# Side-chain swaps in an antibody Fv designed against RimO

The target was the MTTase N-terminal domain of ribosomal protein uS12 methylthiotransferase RimO from Syntrophobacter fumaroxidans.

Target sequence: KSAALVSLGCAKNLVDSESMVSQLIELGYEMTPEVSQAALILVNTCGFLESAVRESIDTVLQLAGYKASGSCEKLVVAGCMVQRYGKKLLGLLPEVDLFLGTSHCHALKSFIRDHEA

Starting Fv, numbered sequentially along each chain: VH: EVQLVESGGGLVQPGRSLRLSCTASGFTFRSYQMDWVRQAPGKGLEWVAEIQNKKIDYHTEYAESVKGRFTISRDDSKSIVYLQMNSLRTEDTALYYCTRDPHPVSPNIPPGDGGVWGKGTTVTVSS VL: DIQMTQSPSSVSASVGDRVTITCRASQSIGDDLNWYQQKPGKAPKLLIYKASSLQSGVPSRFSGSGSGTDFTLTISSLQPEDFASYFCQQDDRYGSTFGGGTKVEME

Predicted structure:
């Protein structure tokens, strides 16, 4: 299984991305730069500025296309945008399988295991 | 028929604990944010706590007045929301309502039944 | 916490009157404001969500307006069943806050 990271944003975003990538590797994912070929796409977002939020939403909507026309089985959105906007994202981004706020990034591994079962 | 039924209220001394339960039926419970809201006798409404659905990793938030003392949780398999109330104070005396968040949780759920409330369960904290 | 200041605390009115209730948030909440009606001994009932969207089954004489910090609930022609208490609620991000309430009572 392959996974791709799309990292949007700020310096805080880097530490969380490294933690989540490590969790995916522990689950047996091979990280790939080829987003179109990934079975799992992880988007780590920024919500610090309004323009960053807009960019993050637009990026997630584009990546959601790979669930229909690509290999994507799971789309995970994490980071500051999720921490700030929470439940409002459910209606805006229905293709997303998991939203992880910054306080929940360490739980990615257990969530993926629960959804695979 | 959409229903929320609260239970577990009662009379308790300050410093003690209670656990409230809210049993949900008639809707897809696992898809909704759930909240506790309380109302002291003759007073207005006070939001207490919320818990998100599984897609938001069950994220919780609390009113400042209860943070550190109360814990909200849910069991999607039983369609139950809980409020564990520790270190109770006389100012926690209220009717406690379980509520379903009024915002749509997905584009496939119509907004028509948003904002569902139970009848409440009474908590009295008195020496 | 975002503070919600609701006014007036009570209003005396007659059937047919136009009633206006206001809420002010301590910081911008966009349009994430709900309005509830509560009759004695009953749970609150949602009237308006997202500042201006009418909940299903709520009569069109109820309307909401505003965004940012200043919000208004209007009952265009008060009916006998509209004598009740009304509460605003902010729901902008995680967490929530209610206004203090407005009691609408018969003159």
């Amino acid at each position: 299984k392959s996974a791709a990271l799309v990292s949007l944003g700020c310096a805080k975003n880097l530490v969380d991305s490294e933690s989540m990538v490590s969790q995916l590797i522990e689950l047996g994912y091979e990280m790939t730069p080829e987003v179109s070929q990934a079975a799992l796409i992880l988007v780590n977002t920024c919500g610090f500025l309004e323009s960053a939020v807009r960019e993050s939403i637009d990026t997630v909507l584009q990546l959601a296309g790979y669930k229909a026309s690509g290999s994507c089985e799971k789309l995970v959105v994490a980071g500051c945008m999720v921490q700030r906007y929470g439940k409002k994202l459910l209606g805006l981004l229905p293709e997303v399988d998991l939203f992880l706020g910054t306080s929940h990034c360490h739980a990615l591994k257990s969530f993926i295991r629960d959804h695979e079962a | 028929e959409v229903q929320l039924v609260e239970s577990g209220g009662g009379l308790v001394q300050p410093g003690r604990s209670l656990r409230l339960s809210c049993t949900a039926s008639g809707f897809t419970f696992r898809s909704y944010q759930m909240d506790w809201v309380r109302q002291a006798p003759g007073k207005g409404l006070e939001w207490v706590a919320e818990i998100q659905n599984k897609k938001i990793d069950y994220h919780t938030e609390y009113a400042e007045s209860v943070k550190g003392r109360f814990t909200i949780s849910r069991d999607d398999s039983k369609s139950i929301v809980y409020l564990q109330m520790n270190s109770l104070r006389t100012e926690d005396t209220a009717l406690y309502y379980c509520t379903r968040d009024p915002h749509p949780v997905s584009p496939n759920i119509p907004p028509g039944d948003g904002g569902v409330w139970g009848k409440g369960t009474t908590v009295t904290v008195s020496s | 916490d975002i503070q919600m200041t609701q006014s007036p605390s009570s209003v005396s009115a007659s059937v047919g009157d136009r009633v206006t209730i206001t809420c002010r948030a301590s910081q911008s909440i966009g349009d994430d404001l709900n309005w509830y009606q509560q009759k004695p001994g009953k749970a609150p009932k949602l009237l308006i969500y997202k500042a201006s969207s009418l909940q299903s089954g709520v009569p069109s004489r109820f309307s909401g307006s505003g965004s940012g910090t200043d919000f208004t609930l209007t009952i265009s022609s008060l009916q006998p069943e509209d004598f009740a208490s009304y509460f605003c609620q902010q729901d902008d991000r995680y967490g929530s806050t209610f206004g203090g309430g407005t009691k609408v009572e018969m003159e």

All structures and outcomes here were predicted by a model, and none was measured.

1. The first candidate swapped D to S at heavy-chain position 57, in CDR-H2. The aspartate had lain against target L100 and H104, hydrogen-bonding to the latter. With this swap, predicted binding improved greatly. Serine hydrogen-bonded to the backbone of target F99 and touched H104 and F111, while heavy-chain I56 and Y58 gained contact with target F99 and F111, respectively. A small, uncharged residue probably suited this largely hydrophobic patch better. The candidate became the parent sequence, the basis for further swaps.

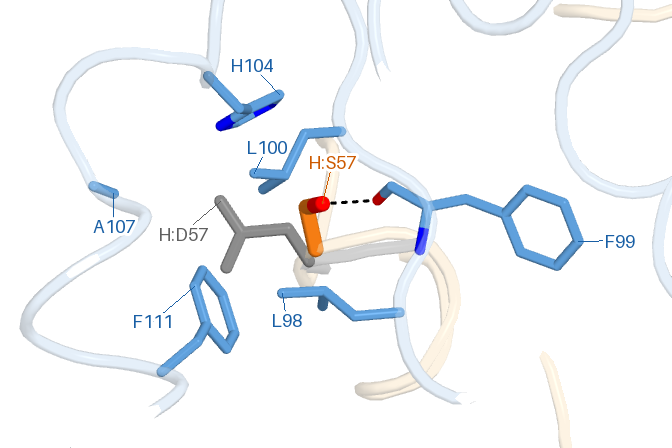
Heavy-chain D to S at position 57, with the old side chain gray, the new one orange, and target residues including F99, H104 and F111 blue. These views use one predicted model apiece and draw its polar contacts as dashes; the description keeps to bonds found in a majority of the models.

2. Next came Y to S at light-chain position 94, in CDR-L3. The tyrosine had rested on target Q83 and G86 and hydrogen-bonded to the backbone there and at V82. Computed affinity after the swap was reduced, so the parent sequence stayed. Serine bonded to the target backbone at Q83 and R84 but did not replace the ring's packing, which likely explained the loss.

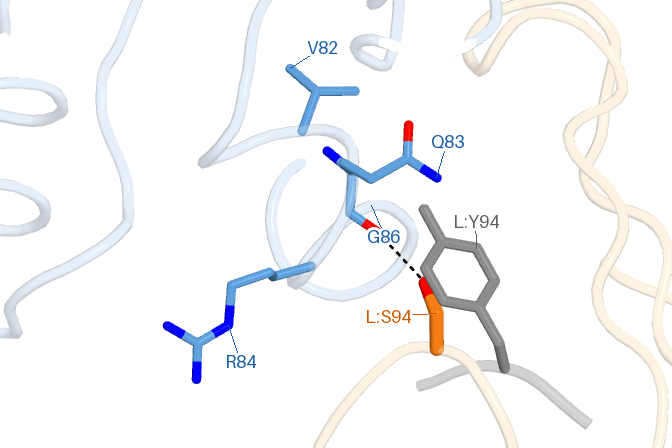
Light-chain Y to S at position 94, beside target V82, Q83, R84 and G86.

3. In CDR-H3, H to V at heavy-chain position 103 replaced a residue that leaned on target K87. The variant was expected to bind on par with the parent sequence and was not kept. Valine made no lasting target contact, suggesting that the histidine's had contributed little.

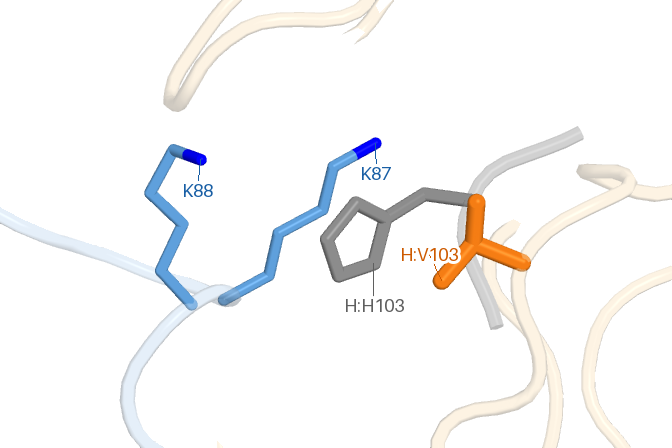
Heavy-chain H to V at position 103, with target K87 and K88.

4. This candidate swapped N to Q at heavy-chain position 53, where the CDR-H2 asparagine had only grazed target L90. Here, modelled binding improved. Glutamine settled against that leucine, presumably because its extra methylene supplied the reach. The swap joined the parent sequence.

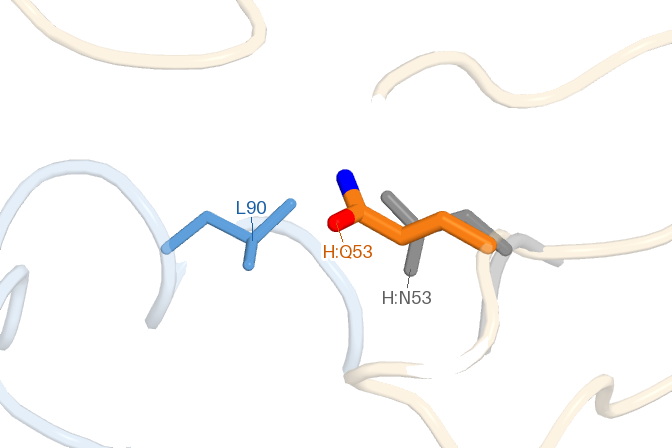
Heavy-chain N to Q at position 53, next to target L90.

5. V to P at heavy-chain position 105 altered a CDR-H3 residue at the fringe of target L90 and G91. Predicted affinity afterward was essentially unchanged, and valine stayed. Proline merely brushed target L90, so neither residue seemed to support much of the interface.

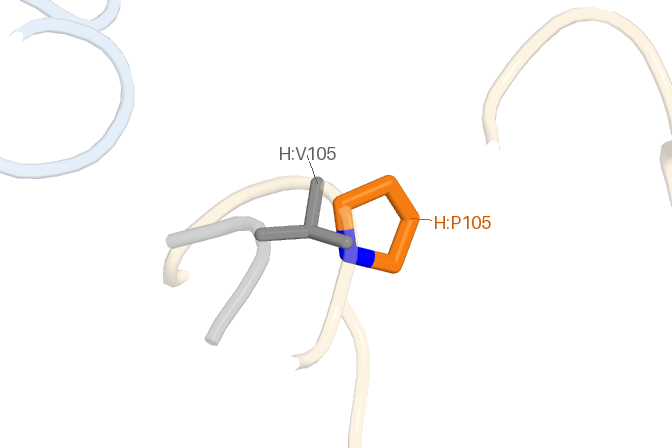
Heavy-chain V to P at position 105, with no target residue near enough to draw.

6. H to D at heavy-chain position 103 put an acid where histidine had touched target K87. The candidate was predicted to bind about as well as the parent sequence, which was retained. Aspartate skimmed target L90 and formed no salt bridge with the nearby lysines. Like valine, it suggested that this position mattered little.

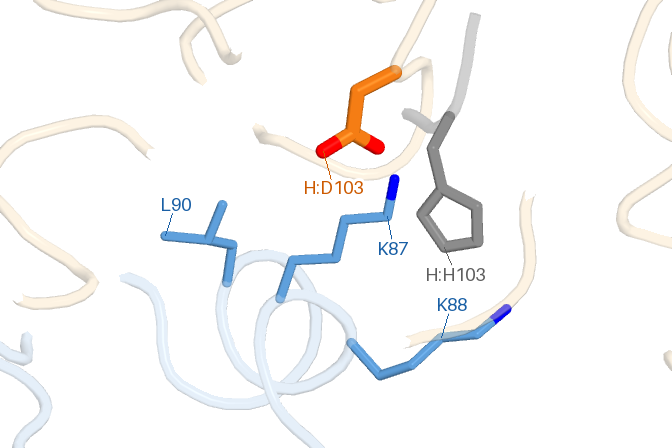
Heavy-chain H to D at position 103, with target K87, K88 and L90.

7. In CDR-H1, Q to T at heavy-chain position 33 replaced a hydrogen-bond partner of target K87. With threonine, computed binding suffered, and the swap was dropped. The shorter side chain touched the lysine without bonding to it, and light-chain R93 lost its packing against target Y85 and K88. A new salt bridge from heavy-chain E50 to target K87 apparently could not compensate.

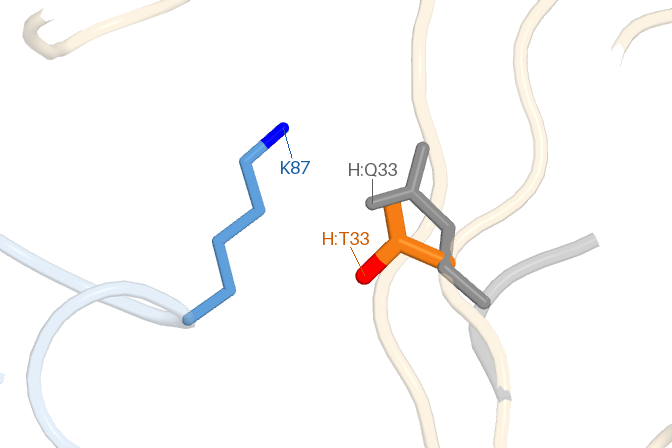
Heavy-chain Q to T at position 33, beside target K87.

8. This candidate combined heavy-chain swaps I to L at position 56 and S to A at position 57. Isoleucine had contacted target K87 and L90, while serine had bonded to the target F99 backbone and touched H104 and F111. Modelled affinity after the pair was improved, and both entered the parent sequence. Leucine kept the isoleucine's contacts and added target F99, and alanine kept the serine's packing without its hydrogen bond. A closer hydrophobic fit was a plausible reason, though neither swap could be credited alone.

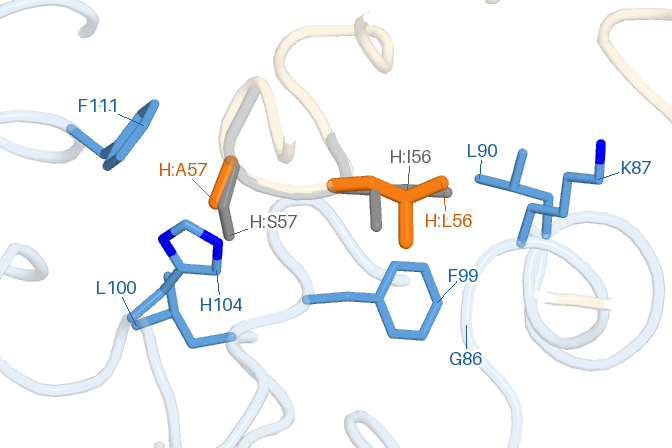
Heavy-chain I to L at position 56 and S to A at position 57, among target K87, L90, F99, H104 and F111.

9. In CDR-L3, light-chain D to Y at position 92 came with R to P at position 93. The aspartate had scarcely reached target K87 and K88. The arginine had lain against target Y85 and K88 and bonded to the backbone of R84, close to that residue's positive charge. The variant was expected to roughly match the parent sequence in binding and was set aside. Tyrosine found no stable contact, while proline preserved the packing. Relief of charge repulsion may have offset the lost hydrogen bond.

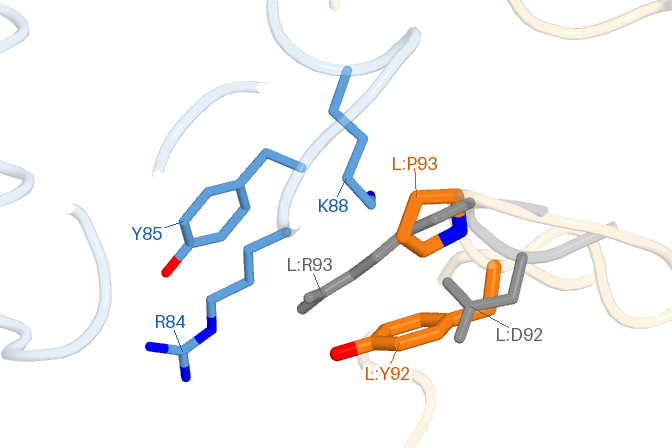
Light-chain D to Y at position 92 and R to P at position 93, with target R84, Y85 and K88.

10. R to Y at light-chain position 93 changed only that arginine, the neighbor of target R84, Y85 and K88. Predicted binding was essentially unaffected, and arginine remained. Tyrosine also lay against target Y85 and K88, so this packing did not appear to need a particular side chain.

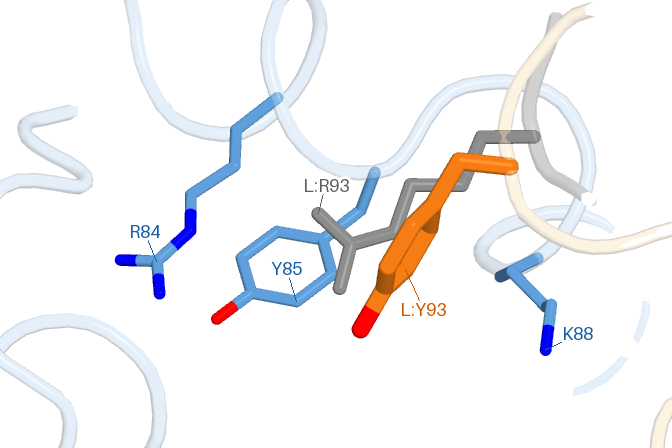
Light-chain R to Y at position 93, near target R84, Y85 and K88.

11. In CDR-H2, heavy-chain Y to A at position 58 was paired with H to F at position 59. The tyrosine had touched target F111, and the histidine had packed against and hydrogen-bonded to target H104. Computed affinity after these swaps was sharply reduced, and neither was kept. Alanine contacted target H104 and F111, phenylalanine lay against target V82 and G101, and heavy-chain A57 lost touch with target H104. Losing the hydrogen bond, the tyrosine ring or both could have been responsible.

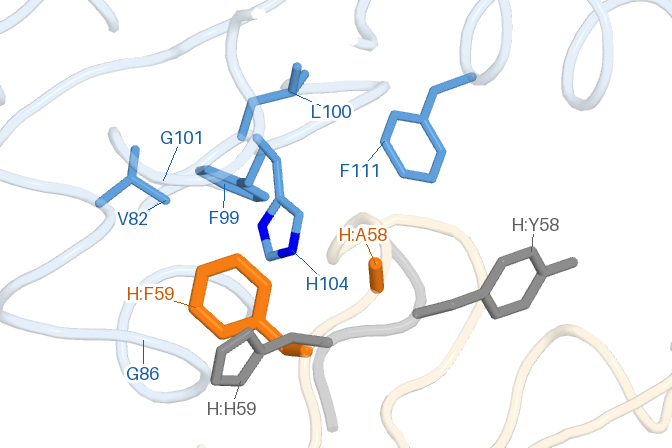
Heavy-chain Y to A at position 58 and H to F at position 59, with target V82, G101, H104 and F111.

12. R to G at light-chain position 93 removed the side chain beside target R84, Y85 and K88. The variant was predicted to bind much like the parent sequence and was not adopted. Glycine made only glancing contact with target K87 and K88, implying that even the packing here was dispensable.

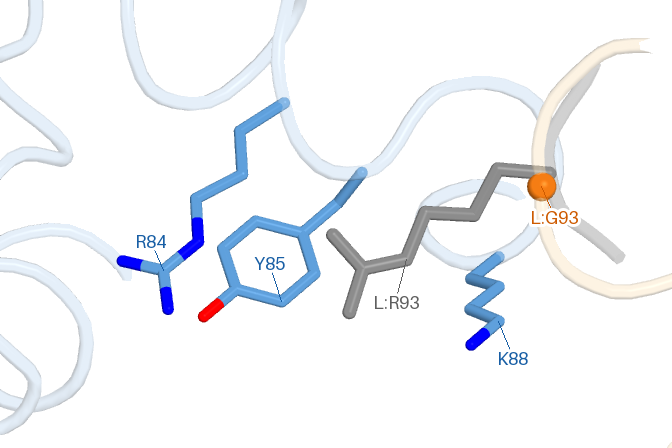
Light-chain R to G at position 93, with target R84, Y85 and K88.

13. This candidate carried heavy-chain H to R at position 59 and N to S at position 108. The histidine had been bonded to target H104, whereas the CDR-H3 asparagine had no persistent target contact. With this pair, modelled binding suffered, and the parent sequence stood. Arginine still touched target H104 but lacked the hydrogen bond, and serine remained out of contact. That bond had also vanished in candidate 11, making it a likely cause, although position 59 was never changed alone.

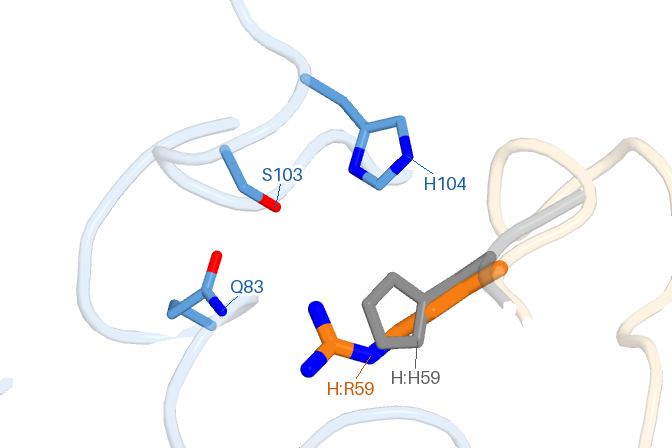
Heavy-chain H to R at position 59, near target Q83, S103 and H104.

14. K to F at heavy-chain position 55 replaced a CDR-H2 lysine that lay along target L90 and bonded, backbone to backbone, with target F99. Predicted affinity after the swap was reduced, so lysine stayed. Phenylalanine retained the backbone bond but lost the leucine contact. Perhaps a rigid ring could not follow the path of the lysine's flexible carbon chain.

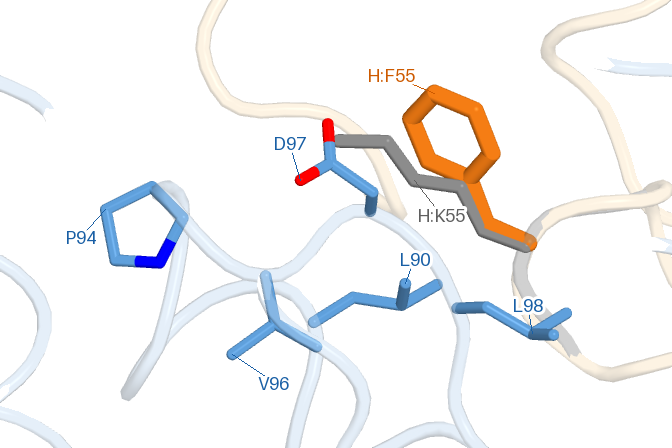
Heavy-chain K to F at position 55, with target L90, P94, V96 and D97.

15. L to F at heavy-chain position 56 altered the residue nestled against target K87, L90 and F99. The variant was expected to bind more weakly than the parent sequence and was discarded. Phenylalanine kept those contacts and added target G86, but heavy-chain Q53 and K55 both came away from target L90. The larger ring probably displaced its neighbors.

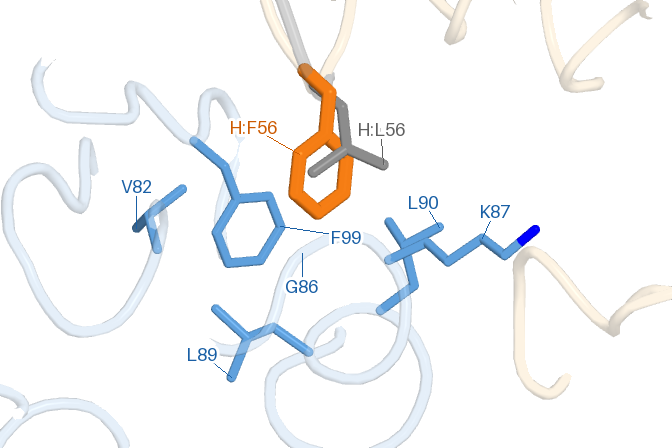
Heavy-chain L to F at position 56, among target G86, K87, L90 and F99.

16. A to Y at heavy-chain position 57 changed the residue touching target H104 and F111. With tyrosine, computed binding suffered, and alanine was retained. The ring contacted target L100, H104 and A107, while neither it nor heavy-chain Y58 rested on target F111. Together with the aspartate, serine and alanine results, this suggested a site best suited to a small side chain.

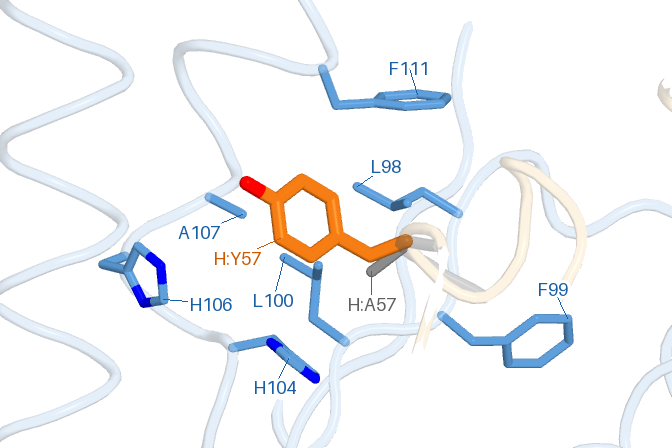
Heavy-chain A to Y at position 57, with target L100, H104, A107 and F111.

The best design overall was candidate 8, carrying heavy-chain N to Q at position 53, I to L at position 56 and D to A at position 57, by way of serine. Its interface was modelled with confidence, and its predicted binding was far better than that of the starting Fv.

Final sequence: VH: EVQLVESGGGLVQPGRSLRLSCTASGFTFRSYQMDWVRQAPGKGLEWVAEIQQKKLAYHTEYAESVKGRFTISRDDSKSIVYLQMNSLRTEDTALYYCTRDPHPVSPNIPPGDGGVWGKGTTVTVSS VL: DIQMTQSPSSVSASVGDRVTITCRASQSIGDDLNWYQQKPGKAPKLLIYKASSLQSGVPSRFSGSGSGTDFTLTISSLQPEDFASYFCQQDDRYGSTFGGGTKVEME

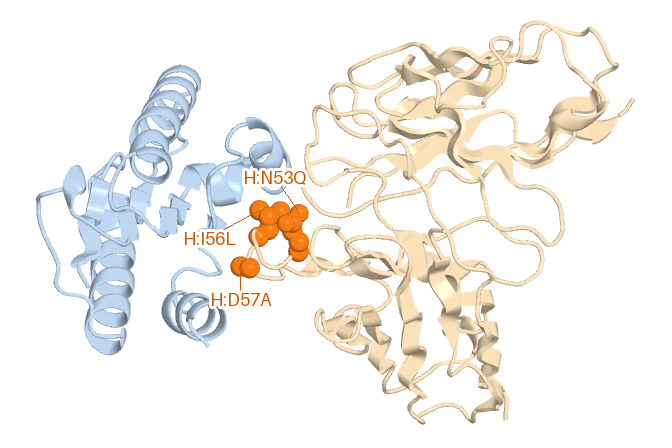
The final complex, with the target pale blue, the binder pale orange and side chains differing from the start as orange spheres.

The predictions favored a CDR-H2 fitted closely against target L90, F99, H104 and F111. In heavy-chain terms, that meant glutamine's reach at 53, a flexible lysine at 55, an aliphatic residue such as leucine at 56 and a small, uncharged residue at 57. Paired swaps also argued for keeping the hydrogen-bonding heavy-chain H59 and, less certainly, the aromatic Y58.

Elsewhere, they favored heavy-chain Q33 as a hydrogen-bond partner for target K87, and the light-chain Y94 ring against target Q83 and G86. Salt bridges joined heavy-chain D101 and light-chain D91 to target K87, and light-chain D32 to target K88, though no swap tested them. Heavy-chain positions 103 and 105 and light-chain positions 92 and 93 tolerated the swaps tried without benefit. The predictions disfavored bulky rings at heavy-chain positions 55 to 57, aspartate at 57, and shorter side chains at heavy-chain 33 or light-chain 94.